User: How can a helical binder cover a surface where leucines, isoleucines and a phenylalanine lie among charged side chains? The target is the phage tail tube protein GTA-gp10 from Alphaproteobacteria, and the design is an 83-residue minibinder.

Target: MSAQPTHPVAQAARGEAVLHIDGRPLILCLTMGALARLETAFGVDSLPALEARLRNLSSRDVLVVISALLHGTALSPADLASCRIHPDEAIAAITKAFDGAGV

Starting binder: MVEELRRLRREQAAQLGPEHREEYIRAASEAIERFAEAERRIRAAGSGPEAERRRRLAKLKSVNPIALKHLQLQLRQEEEAAQ

Expert: It has to bury hydrophobic groups while leaving charges access to water or a partner. Initially, binder helix 3 runs across target Leu50, Leu57, Ile91 and Phe98, while helix 1 meets target Arg55. Every structure and outcome here is a computed prediction, with no binding measurements behind it.

User: Is the p.Gln12His version a better binder than the starting design?

Expert: Yes, it is predicted to be better, and becomes the parent sequence. In helix 1, histidine keeps glutamine's hydrogen bond to the target Arg55 backbone and adds one to Asn56, which probably explains the gain.

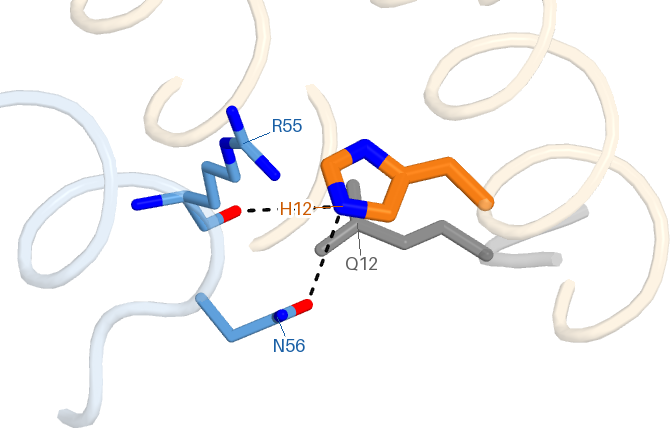
The p.Gln12His site, with the old side chain gray, the new one orange, and target Arg55 and Asn56 blue. Here and below, any dashes link polar atoms that lie close in one sampled model; the description keeps to bonds found in a majority of the models.

User: Categorise p.Leu68Phe: affinity-enhancing, affinity-reducing or affinity-neutral.

Expert: Strongly affinity-reducing, by prediction. This helix 3 leucine nestles against target Leu57, Ile91, Ile94 and Thr95. With phenylalanine, no reliable binding arrangement emerges, suggesting that a rigid ring fits poorly.

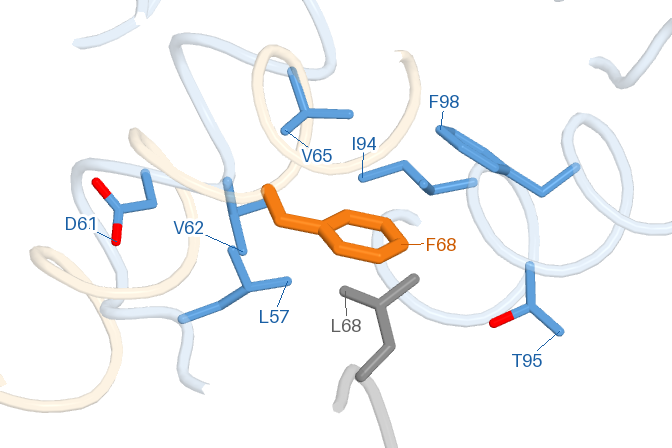
Variant p.Leu68Phe overlaid on the parent pose, near target Leu57, Ile94 and Thr95.

User: Would ordering p.Leu57Trp give me a better binder?

Expert: No, a worse one is expected. Binder Leu57, in helix 3, touches target Val103. Tryptophan instead reaches target Leu30, Leu35 and Leu47, and binder Lys61 loses a hydrogen bond to the target Gly100 backbone. The bulk may displace the helix.

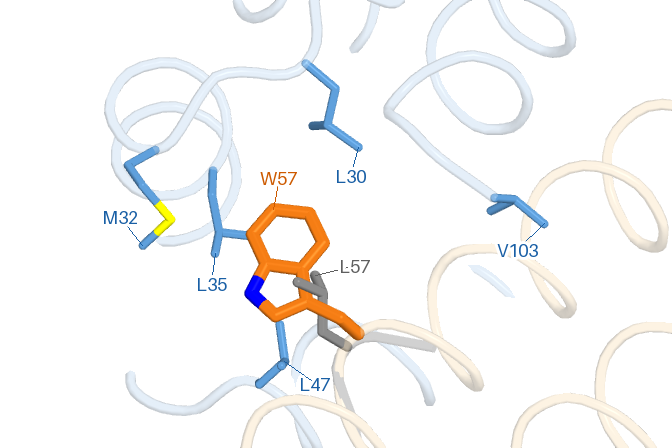
The p.Leu57Trp site with target Leu30, Leu35, Leu47 and Val103.

User: Does p.Leu75Met bind better than the parent sequence?

Expert: No, they are modelled as on par. Leucine, late in helix 3, only grazes target Ser59; methionine rests against target Pro87, apparently too small a change to matter.

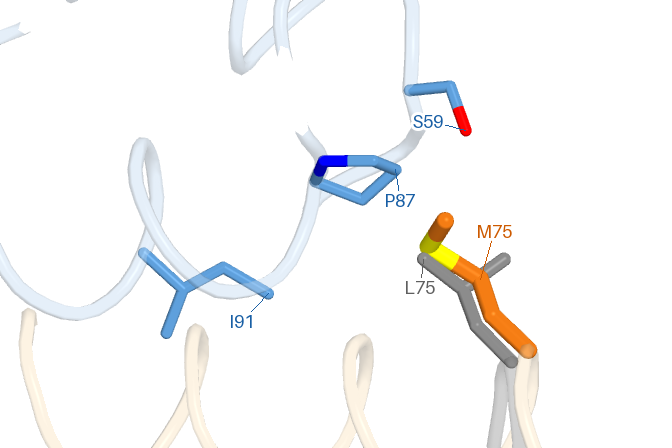
The p.Leu75Met site with target Ser59, Pro87 and Ile91.

User: How would you categorise p.Leu75Trp?

Expert: As affinity-enhancing in the prediction, so it joins the parent sequence. Where leucine skimmed target Ser59, tryptophan hydrogen-bonds to it and covers Ser59, Pro87 and Ile91. A broad ring carrying a donor plausibly suits this partly polar patch.

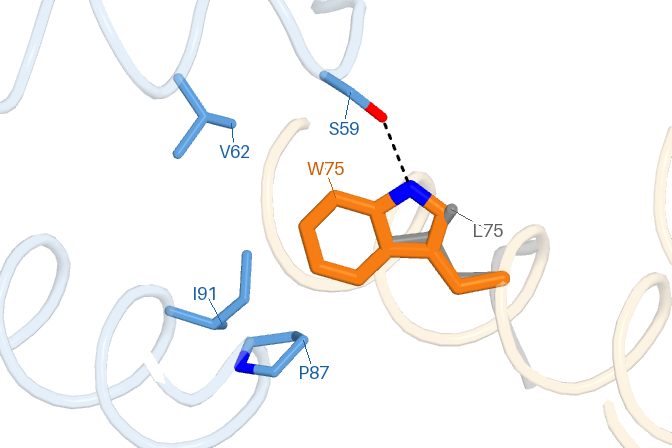
The p.Leu75Trp site with target Ser59, Pro87 and Ile91.

User: Would ordering p.Pro65Asp improve on what I have now?

Expert: Yes, a better binder is predicted, and the substitution is carried forward. Proline brushed target Thr95, whereas aspartate sits near target Asp99, a like charge that cannot explain the gain. Elsewhere, binder Arg53, Leu57 and Leu60 gain contacts with target Leu47, Leu35 and Leu54, respectively, so helix 3 may settle differently.

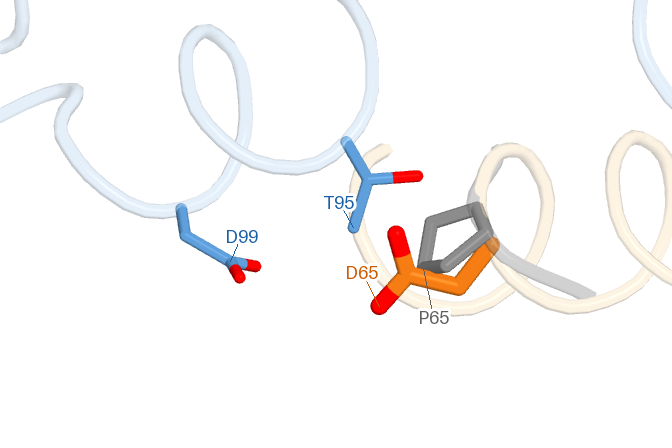
The p.Pro65Asp site with target Thr95 and Asp99.

User: Is the p.Val63Arg version the better binder?

Expert: No, it is predicted to be far poorer. This helix 3 valine lies against target Glu51, Leu54 and Arg55. Arginine keeps those contacts and hydrogen-bonds to the Glu51 backbone, but brings positive charge beside Arg55, which loses contact with binder Ala67. Crowding and repulsion may both contribute.

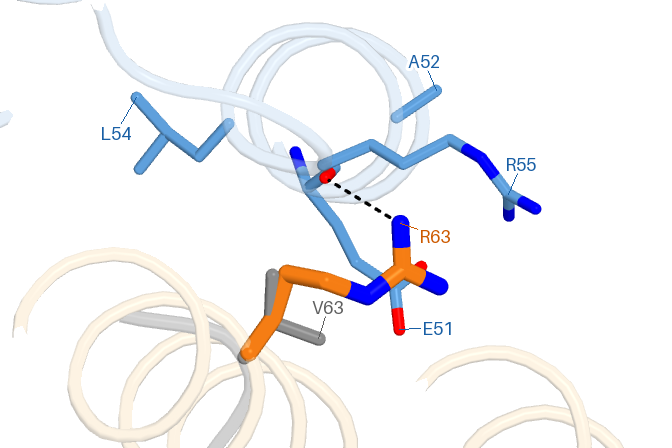
The p.Val63Arg site with target Glu51, Leu54 and Arg55.

User: Which category fits p.Asp65Glu?

Expert: Sharply affinity-reducing, as modelled. Aspartate sat near target Asp99; with glutamate, the binder cannot be placed confidently. Their charge is identical, so side-chain length may matter, though the contacts do not show how.

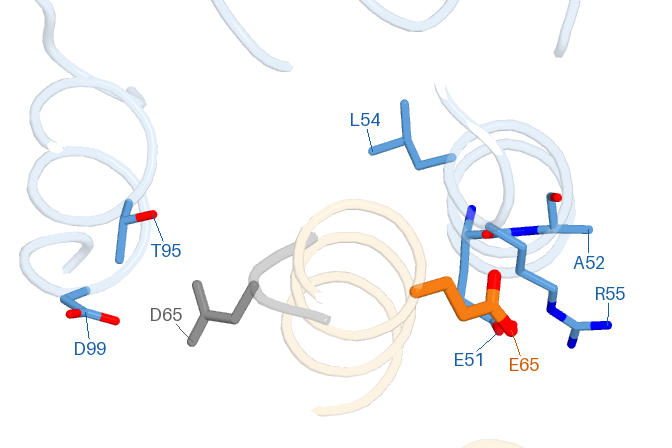
Variant p.Asp65Glu overlaid on the parent pose, with target Glu51, Arg55, Thr95 and Asp99.

User: Would p.Asn64Ile get me a better binder?

Expert: No, an equivalent one is expected. In helix 3, isoleucine keeps asparagine's contact with target Phe98 and adds Leu54. However, binder Leu60 and Val63 lose target Leu54, and binder Arg53 loses target Leu47, perhaps cancelling the benefit.

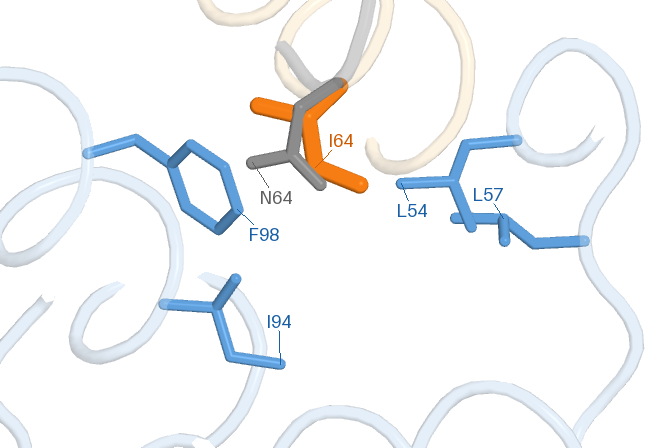
The p.Asn64Ile site with target Leu54 and Phe98.

User: Does p.Val63Trp outperform the parent sequence?

Expert: No, its predicted binding is much poorer. Valine's fit against target Glu51, Leu54 and Arg55 gives way to an uncertain placement. Tryptophan is uncharged, which suggests that bulk alone can cause trouble here.

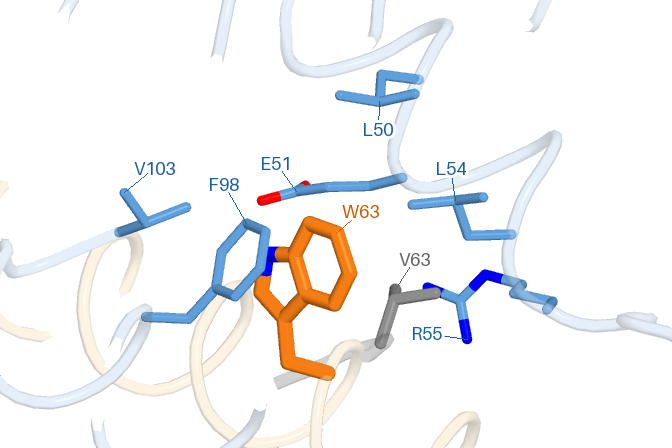
The p.Val63Trp site with target Glu51, Leu54, Arg55 and Phe98.

User: Categorise p.Gln15Arg for affinity.

Expert: Affinity-neutral, by prediction. This helix 1 glutamine has no consistent partner, while arginine hydrogen-bonds to target Asn56. Competition from water may leave that bond worth little.

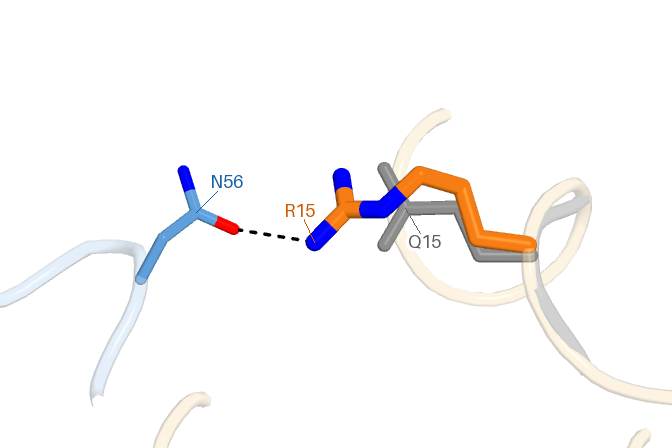
The p.Gln15Arg site with target Asn56.

User: Would ordering p.Leu60Ile give me tighter binding?

Expert: No, the computed result is about the same. Leucine in helix 3 touches target Leu50, Glu51, Leu54 and Phe98; isoleucine touches Leu47 and Glu51. Binder Arg53 loses target Leu47, but a new salt bridge from binder Arg56 to target Glu51 may compensate.

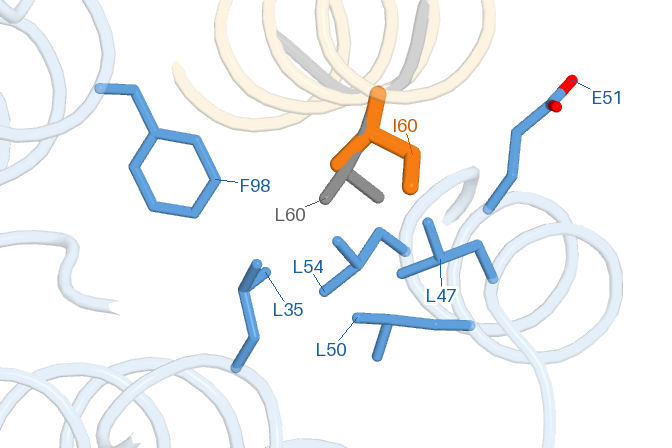
The p.Leu60Ile site with target Leu47, Leu50, Glu51, Leu54 and Phe98.

User: Is p.Arg56Pro better than the parent sequence?

Expert: No, it is modelled as poorer. Proline retains arginine's contacts with target Leu47 and Pro48, but binder Arg53 and Leu57 lose target Leu47 and Leu35, respectively. Lacking a backbone hydrogen-bond donor, proline may distort helix 3.

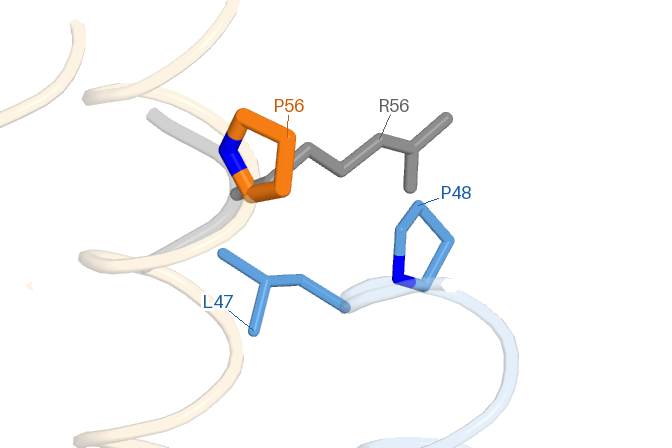
The p.Arg56Pro site with target Leu47 and Pro48.

User: Does p.Val63Lys enhance affinity, reduce it or leave it unchanged?

Expert: It reduces predicted affinity. Lysine hydrogen-bonds to the target Glu51 backbone, but gives up valine's contact with Leu54 and puts positive charge near Arg55. Binder Glu11 gains a salt bridge to target Arg55, while binder Ala67 loses its contact there. Again, a longer side chain seems unsuitable.

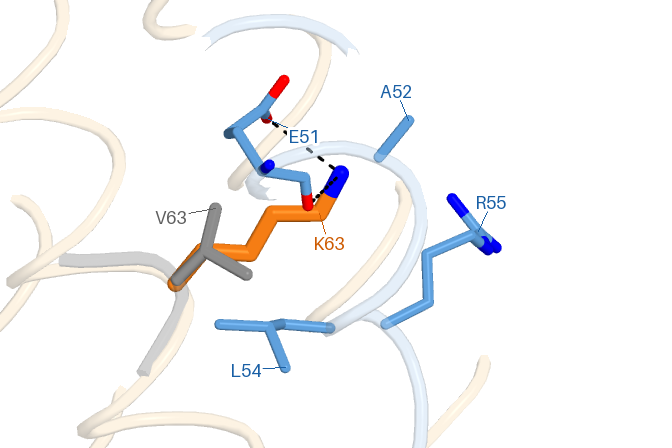
The p.Val63Lys site with target Glu51, Leu54 and Arg55.

User: Would ordering p.Asn64Ala give me a better binder?

Expert: No, a far worse one is expected. Asparagine leans on target Phe98, and the alanine variant has no dependable pose. A methyl group may be too small to fill that space.

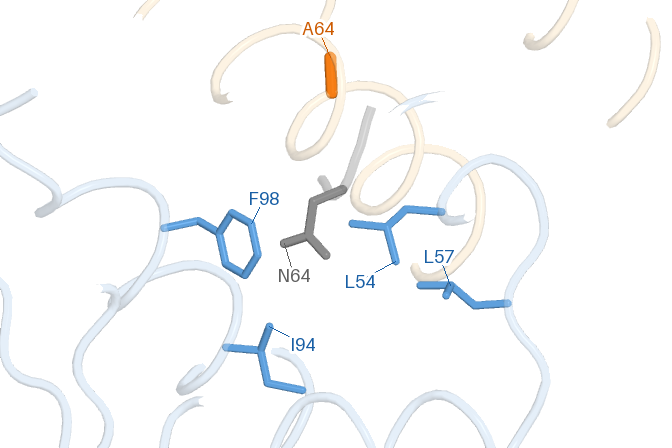
Variant p.Asn64Ala overlaid on the parent pose, near target Leu54 and Phe98.

User: Is the p.Lys59Val version a stronger binder?

Expert: No, the predictions are on par. Valine in helix 3 still touches target Glu51, but sheds both lysine's salt bridge to it and the like-charge encounter with target Arg55. Binder Lys61 gains a salt bridge to target Asp99, and these changes may balance out.

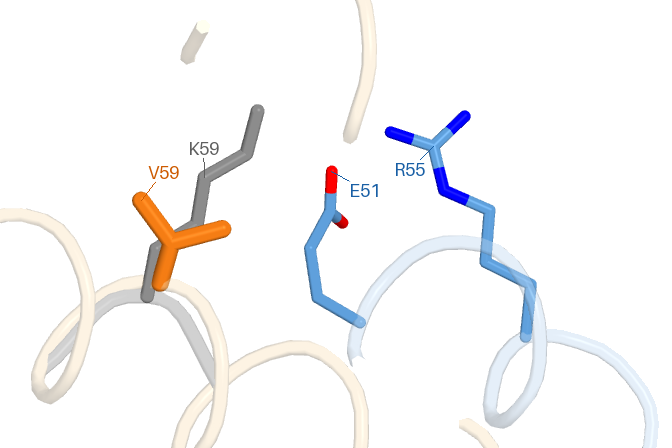
The p.Lys59Val site with target Glu51 and Arg55.

User: How would you classify p.Leu57Ile?

Expert: Affinity-neutral, as computed. Isoleucine keeps the binder leucine's contacts with target Leu47 and Val103 but loses Leu35. A similarly sized aliphatic group apparently suffices.

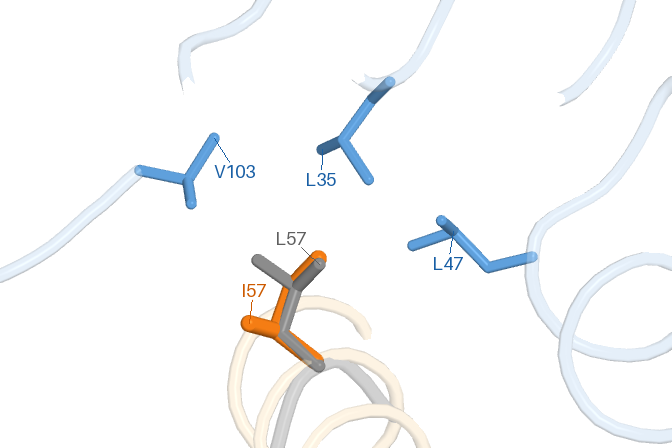
The p.Leu57Ile site with target Leu35, Leu47 and Val103.

User: Would ordering p.Asn64Gln improve my binder?

Expert: No, it is predicted to be much worse. Asparagine sat against target Phe98, but glutamine yields no trustworthy arrangement. Given the alanine and isoleucine variants, this position seems to need moderate bulk close to the backbone.

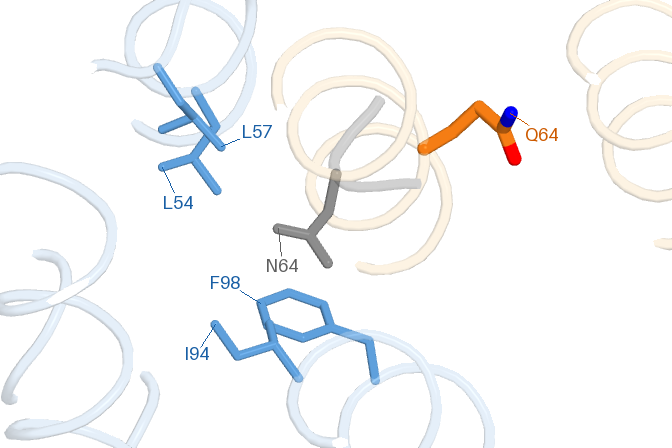
Variant p.Asn64Gln overlaid on the parent pose, near target Leu54 and Phe98.

User: Does p.Leu68Tyr bind better than the parent sequence?

Expert: No, its modelled binding is poorer. Like leucine, tyrosine meets target Leu57, Ile91 and Ile94, but binder Arg53, Leu57 and Leu60 lose target Leu47, Val103 and Leu54, respectively. The penalty is milder than phenylalanine's, though both rings may unseat helix 3.

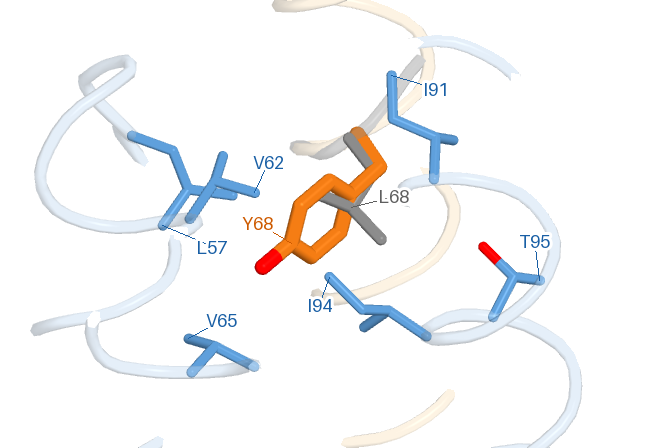
The p.Leu68Tyr site with target Leu57, Ile91 and Ile94.

User: Which design is best overall?

Expert: The variant p.Gln12His + p.Pro65Asp + p.Leu75Trp, which is predicted to bind far better than the start and has a confidently modelled interface.

Final sequence: MVEELRRLRREHAAQLGPEHREEYIRAASEAIERFAEAERRIRAAGSGPEAERRRRLAKLKSVNDIALKHLQLQWRQEEEAAQ

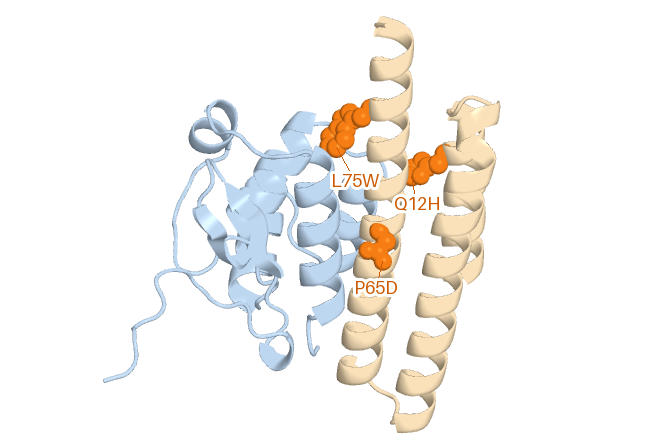
The final complex, with the target pale blue, the binder pale orange, and p.Gln12His + p.Pro65Asp + p.Leu75Trp as orange spheres.

User: What does this target want from a binder?

Expert: The predictions favor a largely aliphatic face on binder helix 3: leucine or isoleucine at 57 and 60, compact valine at 63 and leucine at 68, with asparagine or isoleucine at 64 against target Phe98. Around that core, they favor rings that hydrogen-bond, with binder His12 reaching target Arg55 and Asn56, and binder Trp75 reaching target Ser59. Aspartate is preferred at binder position 65, for unclear reasons.

In the binder, the predictions argue against long or bulky residues at 63, aromatic rings at 68, tryptophan at 57, alanine or glutamine at 64, glutamate at 65 and proline at 56. An added contact alone does not ensure a predicted gain, so judge each substitution by its effect along the whole interface.